A helical surface crowded with both acids and bases poses an awkward chemical problem, because a side chain that reaches an opposite charge may also land beside a like one. The site considered here, on the cell division protein ZapA from Thermosipho, mixes glutamates, lysines and arginines with a few tyrosines and aliphatic residues. The binder is an antibody Fv. All structures are modelled, so every effect on binding should be read as a prediction rather than a measurement.

The target sequence is: MIKKRFNINGRNYIVESDSDEKILDYIEKRIKELNEKYEELSSTDERFLVMLCELIEREYYLTEKINEILKRLNDLEERSLEDRSI

The starting Fv is: VH: EVQLLESGGGLEQPGGSLRLSCVVSGFDFSLSSMNWVRQAPGKGLEWVAIIRPDISYTYHADSVKGRFTISRDDSKNTLFLQMNNLRAEDTAVYYCTTGRLGPGFDHMEFWGQGTLVTVSS VL: DIVMTQSPLSLPVSPGEPASISCRSTQSLERVDGNKLDWYLQKPGQSPQLLIYLASNRASGVPDRFSGSGSGTYFTLKISRVEAEDFGVYYCVQHKLIRHTFGQGTKLEIK

Predicted starting complex, target first:
């Protein structure tokens, strides 16, 4: 069980997890970065919401990029099959 | 090809108002932050304001806070800057900017040609 | 607020010579996904154009004579051989915080 301590908008939070320490270190670093980025938002609720929106928007963006790559790979595979069918 | 085209600049008196527009073509900025950046004659670049994707939050430089309001209409691919209570120090070329790296990267990859705002009595 | 300080403010250079410009920030710009520091060139009468993003990545169409390096609080832009189209004002900018701040600019000019 690993404990991580976060300070967000002046409040301390403790998270305990059985997860890999490398993953927890990454989560800790990302939360600190977003909290610092949006330090001008004094409302804790608003700051958390904007941090969540950025993470979800990034997830959506990356999913779209993966789908573009998969489409290009599929198109290359189809061209290879067409070249062989002669 | 990505193009940003600013408009709405002109001559105003102190205390007056202007509304700048920036029309974006060749790029869907729905997941991108948009910025206004200005440059006073003979001076360096100064960041003015940023608006996040989905228009949930806006941020303004202290020098314009309470006087300028950034906004966007994603359905028209258009960014706006409402400038109220203008001052002589607001005289500058105003550029709109955005970038393609996606959420979390608020860098300014694409720039318009700028629109000149002059505030003089 | 993060203050960005460029050096030098003016850099006379002959075409064909190397050039080096530095940018220093009052806070580390390092993030898990890169250093939040970009470089721009503004040629006379033109809009700024992106040269280097995230400290070291060349933007599309930027010649390989431009290179960026550094991390944390100190960053360098180098031009291996200055060409005629390279003269103008160079800016660094941080976007680690939602509020962006530019350096003062470095004017690269003909010696």
């Amino acid at each position: 069980m690993i404990k991580k301590r976060f300070n967000i908008n002046g409040r301390n939070y403790i998270v305990e997890s059985d997860s890999d320490e490398k993953i927890l270190d990454y989560i800790e670093k990302r939360i600190k970065e977003l909290n610092e980025k949006y330090e001008e938002l004094s409302s804790t609720d608003e700051r958390f919401l904007v941090m969540l929106c950025e993470l979800i928007e990034r997830e959506y963006y990356l999913t779209e990029k993966i789908n573009e790559i998969l489409k290009r790979l599929n198109d290359l595979e189809e061209r290879s099959l067409e070249d062989r069918s002669i | 090809e990505v193009q940003l085209l600013e408009s709405g600049g002109g001559l105003e008196q102190p205390g007056g108002s202007l509304r700048l527009s920036c029309v974006v073509s060749g790029f869907d900025f729905s997941l991108s932050s948009m910025n206004w950046v200005r440059q006073a004659p003979g001076k360096g670049l100064e960041w003015v304001a940023i608006i996040r994707p989905d228009i949930s939050y806006t941020y303004h430089a202290d020098s314009v806070k309470g006087r300028f309001t950034i906004s966007r209409d994603d359905s028209k691919n258009t960014l706006f800057l409402q400038m109220n209570n203008l001052r002589a120090e607001d005289t500058a070329v105003y550029y709109c900017t955005t970038g393609r790296l996606g959420p979390g990267f608020d860098h300014m990859e694409f720039w318009g040609q700028g629109t000149l705002v002059t505030v003089s009595s | 607020d993060i203050v960005m300080t460029q050096s030098p403010l003016s850099l006379p250079v002959s075409p064909g010579e190397p050039a080096s410009i530095s940018c220093r920030s009052t806070q580390s710009l390092e993030r898990v996904d890169g250093n939040k520091l970009d470089w721009y060139l503004q040629k006379p009468g033109q809009s700024p154009q992106l040269l280097i993003y995230l400290a070291s990545n060349r933007a599309s169409g930027v010649p390989d004579r431009f290179s960026g390096s550094g991390s944390g609080t100190y960053f360098t832009l180098k031009i291996s051989r200055v060409e005629a189209e390279d003269f103008g004002v160079y800016y660094c900018v941080q976007h680690k915080l939602i509020r962006h701040t530019f350096g003062q600019g470095t004017k690269l000019e003909i010696k």

Numbering runs sequentially along each chain. Binder residues are marked heavy-chain or light-chain, and unmarked residues belong to ZapA. Each trial edits the best design so far, called the template.

The first trial makes light-chain R31→S in CDR-L1, where the arginine lies against E33, hydrogen-bonds to its backbone and pairs with E36. The predicted interface is better than the template's, and the edit is kept. Serine only grazes E33, but light-chain D33 gains a salt bridge to R30, suggesting that a smaller residue lets the loop settle differently.

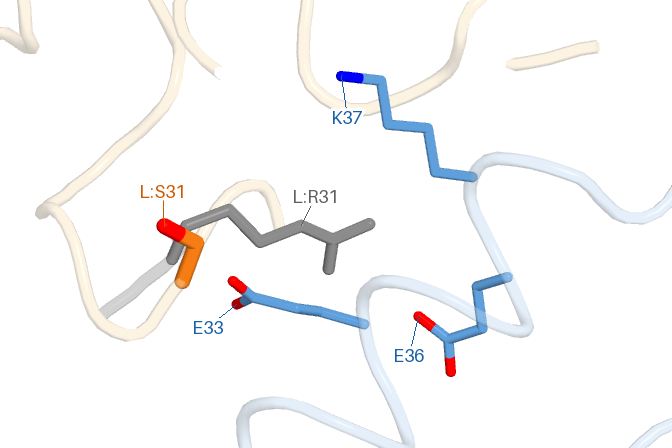
Light-chain R31→S is shown with the old side chain gray, the new one orange and target E33, E36 and K37 blue. Here and below, any dashes link polar atoms that lie close in one sampled model; some don't hold up in repeat predictions, and the text doesn't count them.

Light-chain V32→L lengthens a side chain that rests on Y26, K29, R30 and E33. The modelled hold stays about as it was, and valine remains. Leucine keeps the same partners and the backbone hydrogen bond to E33, so its extra carbon seems to add little.

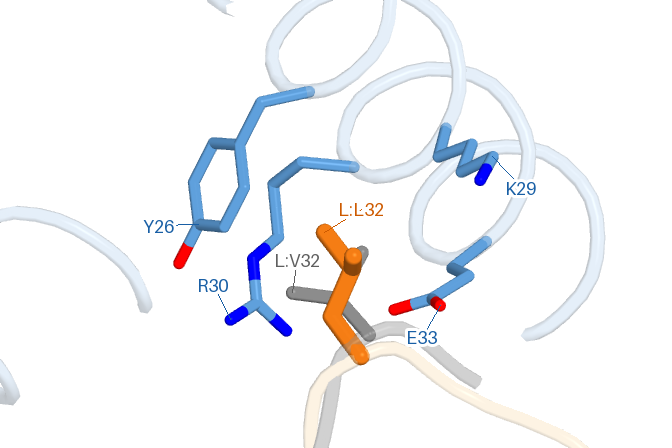
Light-chain V32→L is shown with target Y26, K29, R30 and E33.

Heavy-chain G104→Y/light-chain I98→D alters a CDR-H3 glycine that skims K37, E54 and R58, and a CDR-L3 isoleucine packed against K37. The predicted grip is greatly loosened, and the pair is dropped. No reliable pose emerges. Crowding by tyrosine and loss of the isoleucine's nonpolar contact are both plausible causes.

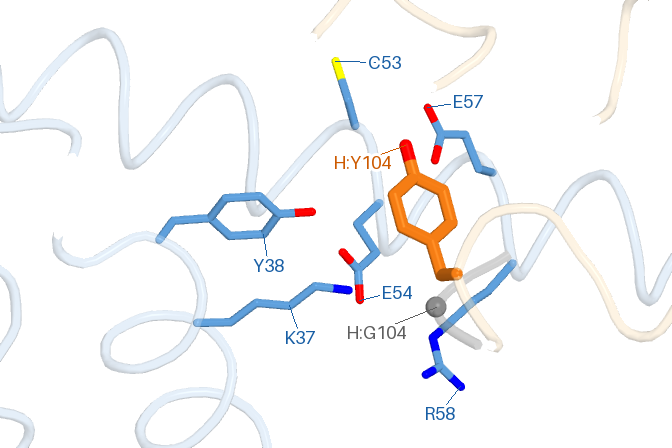
Heavy-chain G104→Y is overlaid on the template's pose beside target K37, Y38, C53, E54, E57 and R58.

Heavy-chain G104→Y/light-chain S31→D changes the same glycine along with the serine at the edge of E33. Binding is estimated to fall sharply, and the template stands. Again the Fv cannot be placed with confidence. Suspicion falls on the shared tyrosine, although neither trial isolates it.

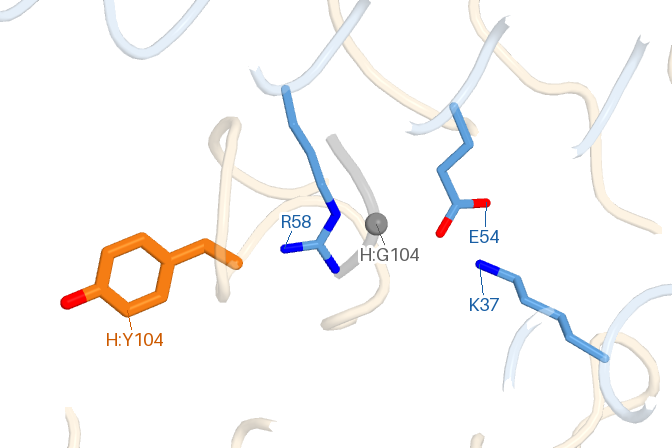
Heavy-chain G104→Y is overlaid on the template's pose beside target K37, E54 and R58.

Heavy-chain G104→A/heavy-chain D106→T adds a methyl group at that glycine and replaces an aspartate paired with K37. Predicted engagement is much reduced, and neither edit is kept. Both new residues make only glancing contact. The lost salt bridge may matter, as may the lost backbone freedom of glycine.

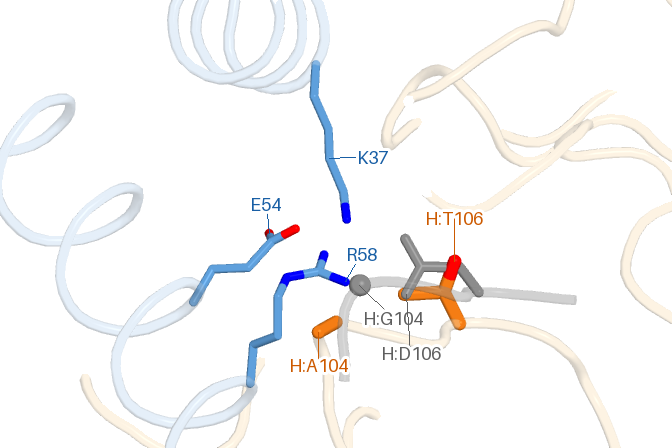
Heavy-chain G104→A/heavy-chain D106→T is shown with target K37, E54 and R58.

Heavy-chain G102→R/light-chain D33→N replaces a glycine that brushes Y61 and an aspartate that bridges R30 and R58 while lying near E33. The interface is predicted to be far worse, so the template is retained. Without a dependable pose the cause is uncertain, but neutral asparagine cannot form the aspartate's salt bridges, and arginine may disturb CDR-H3.

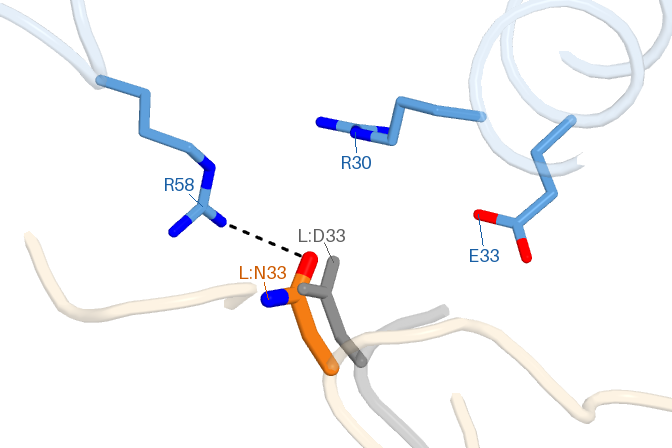
Light-chain D33→N is shown with target R30, E33 and R58.

Light-chain I98→L moves the branch point of the side chain resting on K37. The computed hold is essentially unchanged, and isoleucine stays. Leucine also reaches Y38, but this gain may be offset by lost heavy-chain packing on L49 and V50 and a broken salt bridge between light-chain R99 and E40.

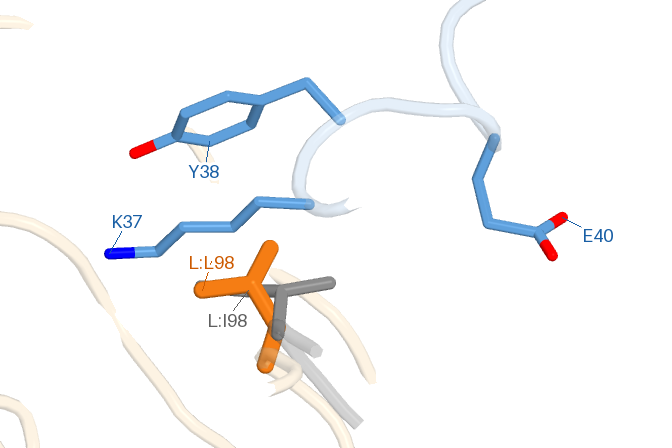
Light-chain I98→L is shown with target K37, Y38 and E40.

Heavy-chain G102→R/light-chain L97→R alters the glycine near Y61 and a leucine lying against E36. The expected grip loosens, and both edits are discarded. Light-chain R97 forms salt bridges with E36 and E39, while heavy-chain R102 scarcely meets Y61. Packing lost elsewhere, by heavy-chain L31 on Y61 and light-chain V32 on E33, may outweigh the new ion pairs.

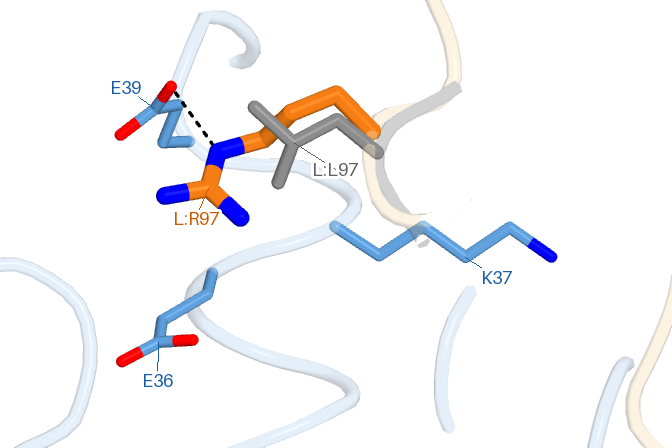
Light-chain L97→R is shown with target E36, K37 and E39.

Heavy-chain R52→G removes a CDR-H2 side chain that hydrogen-bonds to Y38, packs against Y38 and V50, and pairs with E54 and E57. Estimated binding diminishes, so arginine is retained. Glycine makes no lasting contact, and new contacts from other heavy-chain residues apparently cannot replace the arginine's reach and charge.

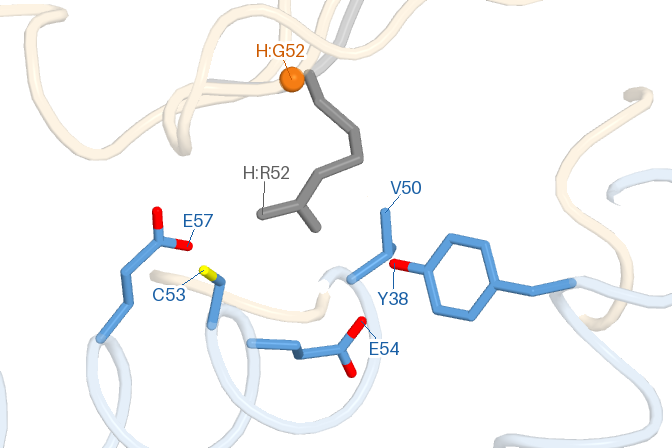
Heavy-chain R52→G is shown with target Y38, V50, C53, E54 and E57.

Heavy-chain D106→R reverses the charge of the residue paired with K37. Modelled engagement falls far below the template's, and the edit is rejected. Arginine pairs with E57 instead, while heavy-chain packing around C53, E57 and Y61 is rearranged or lost. One salt bridge does not seem interchangeable with another here.

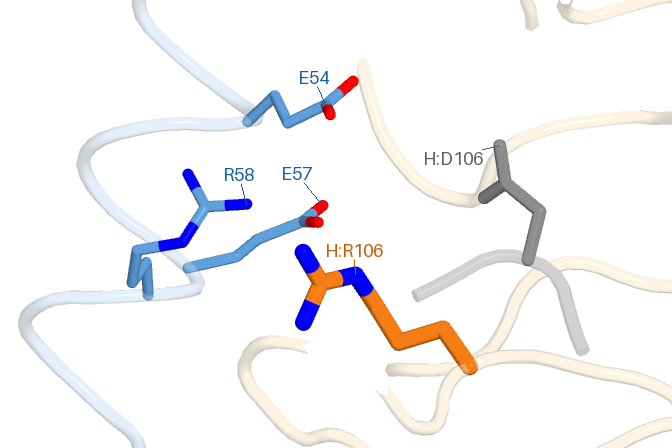
Heavy-chain D106→R is shown with target E54, E57 and R58, the template overlaid on the variant's pose.

Light-chain S31→Y puts a ring where serine lightly meets E33. The predicted interface is worse than the template's, and serine stays. Like the original arginine, tyrosine lies against E33 and bonds to its backbone, and once more light-chain D33 lacks its bridge to R30. Bulk at this position probably costs that neighbouring interaction.

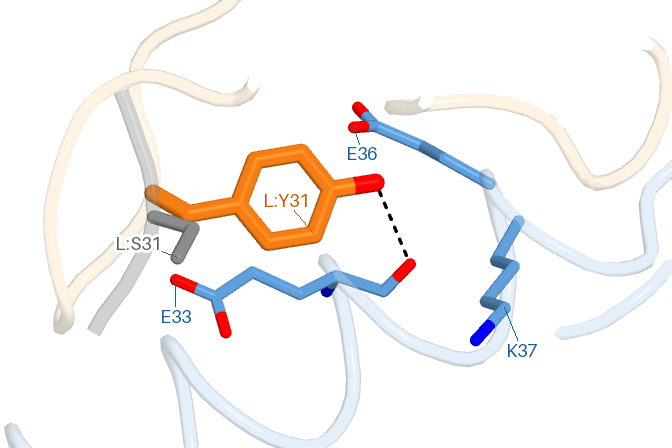
Light-chain S31→Y is shown with target E33, E36 and K37.

Heavy-chain G104→S changes only the glycine beside K37, E54 and R58. The modelled hold is looser, and glycine remains. Serine adds no substantial contact, while heavy-chain L31 leaves Y61 and heavy-chain R52 leaves V50. Together with the alanine and tyrosine variants, this suggests that the loop needs glycine's small size or its unusual backbone angles.

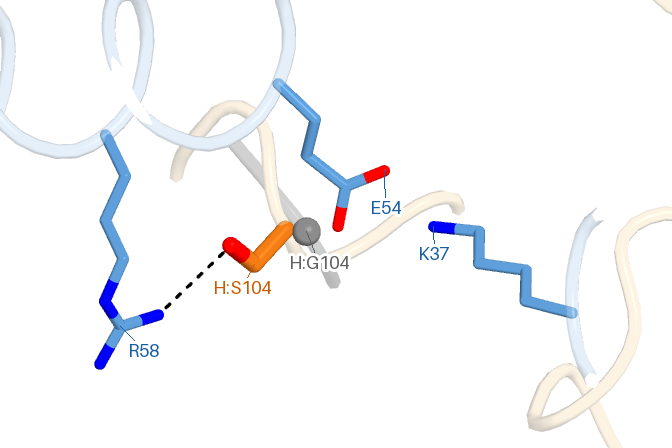
Heavy-chain G104→S is shown with target K37, E54 and R58.

Heavy-chain D54→T alters a CDR-H2 aspartate pressed against another acid, E57. The predicted grip tightens, and the edit joins the template. Threonine preserves the packing and hydrogen-bonds to E57, probably turning a repulsion between carboxylates into a favorable polar contact.

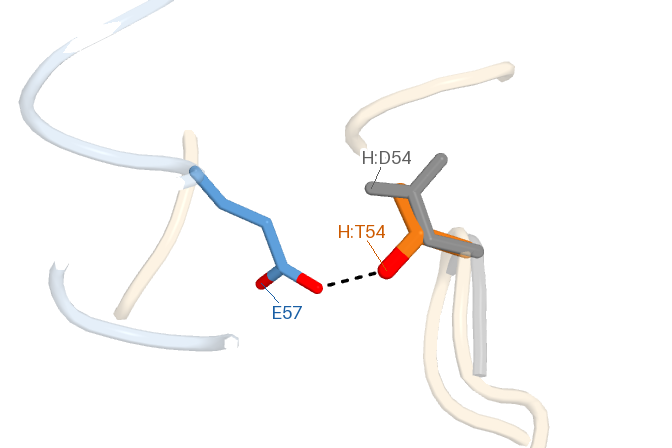
Heavy-chain D54→T is shown with target E57.

Light-chain S31→T/light-chain I98→L changes the serine, now hydrogen-bonded to E33, and the isoleucine on K37. Estimated binding hardly changes, and neither edit is adopted. Threonine trades the hydrogen bond for packing, leucine adds Y38, and light-chain R99 loses E40. The gains and losses appear to balance.

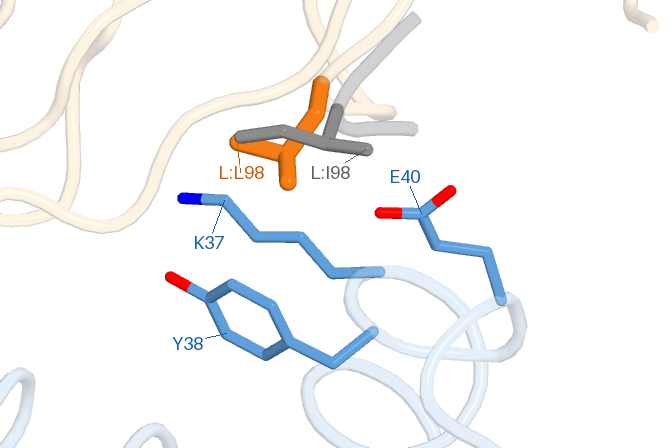
Light-chain I98→L is shown with target K37, Y38 and E40.

Light-chain E30→D/light-chain K96→Y shortens a glutamate with no stable target partner and replaces a lysine paired with E36. Predicted engagement improves, and both edits are carried forward. Aspartate forms a salt bridge with K29, while tyrosine lies across E33 and E36 and hydrogen-bonds to the latter. Light-chain I98 also regains a backbone hydrogen bond to K37 and packing on Y38. Either edit, or both, could account for the gain.

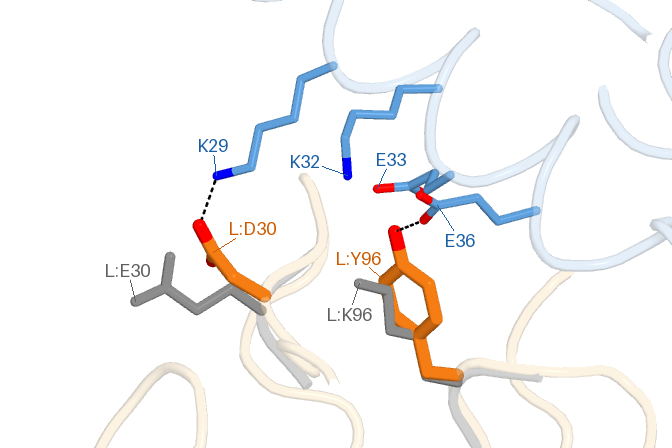
Light-chain E30→D/light-chain K96→Y is shown with target K29, K32, E33 and E36.

Light-chain I98→L is tried on this template, where isoleucine touches both K37 and Y38. The computed interface is likely equal to the template's, which is kept. Leucine contacts both residues, though without the backbone hydrogen bond, so either isomer seems to supply enough nonpolar surface.

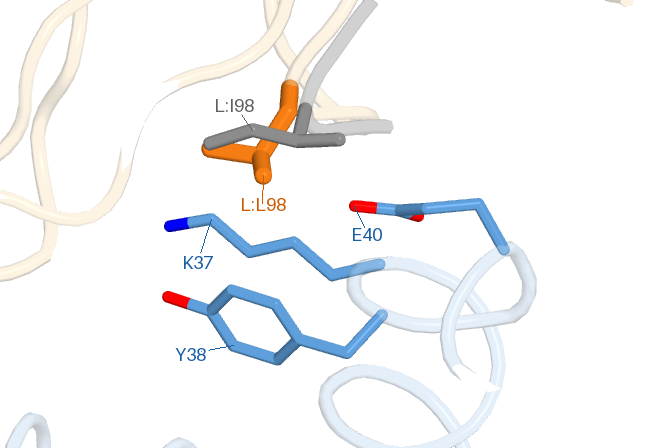
Light-chain I98→L is shown with target K37, Y38 and E40.

Light-chain V32→Y enlarges the valine seated among Y26, K29, R30 and E33. This leaves the predicted hold looser, and valine is retained. Tyrosine hydrogen-bonds to R30 but gives up K29, and light-chain D33 loses its bridges to R30 and R58. A site that accepts leucine apparently cannot take the ring without disturbing the adjacent aspartate.

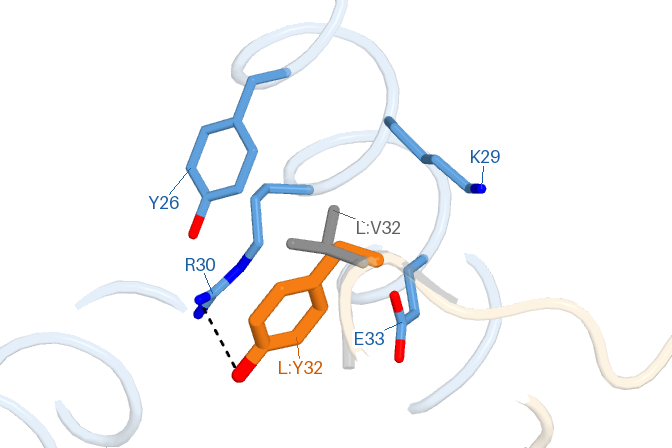
Light-chain V32→Y is shown with target Y26, K29, R30 and E33.

The best design overall combines heavy-chain D54→T with light-chain E30→D/R31→S/K96→Y. Its interface is modelled with confidence, and it is predicted to bind far better than the starting Fv.

Its sequence is: VH: EVQLLESGGGLEQPGGSLRLSCVVSGFDFSLSSMNWVRQAPGKGLEWVAIIRPTISYTYHADSVKGRFTISRDDSKNTLFLQMNNLRAEDTAVYYCTTGRLGPGFDHMEFWGQGTLVTVSS VL: DIVMTQSPLSLPVSPGEPASISCRSTQSLDSVDGNKLDWYLQKPGQSPQLLIYLASNRASGVPDRFSGSGSGTYFTLKISRVEAEDFGVYYCVQHYLIRHTFGQGTKLEIK

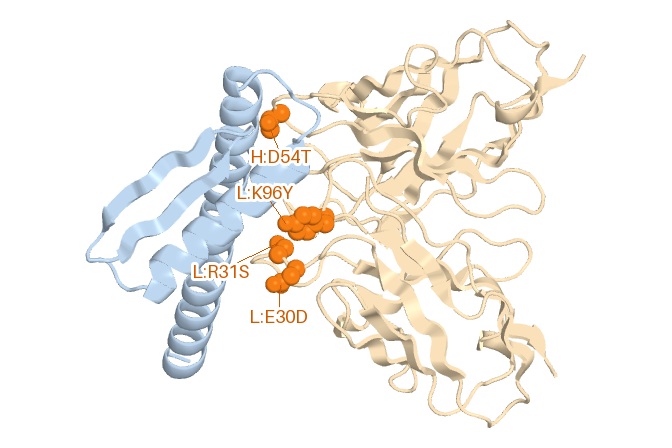
The final complex is shown with ZapA pale blue, the Fv pale orange and the side chains that differ from the start as orange spheres.

The predictions favor a binder that matches ZapA's charges locally. On the heavy chain, that means arginine at position 52 reaching Y38, V50 and E57, a neutral hydrogen-bond donor at 54 beside E57, aspartate at 106 facing K37, and glycine at 104. Heavy-chain L31, Y57, Y59 and P103 supply packing around these, although no trial varies them. On the light chain, the predictions favor a small residue at 31 and branched aliphatic residues at 32 and 98. Aspartates at light-chain 30 and 33, facing K29, R30 and R58, and tyrosine at light-chain 96 over E33 and E36 also appear favorable, though these positions are edited only in pairs. The models disfavor an acid against E57, a reversed charge at heavy-chain 106, any of the tested side chains at heavy-chain 104, and large residues at light-chain 31 or 32, where a new hydrogen bond seems to cost the neighbouring aspartate more than it returns.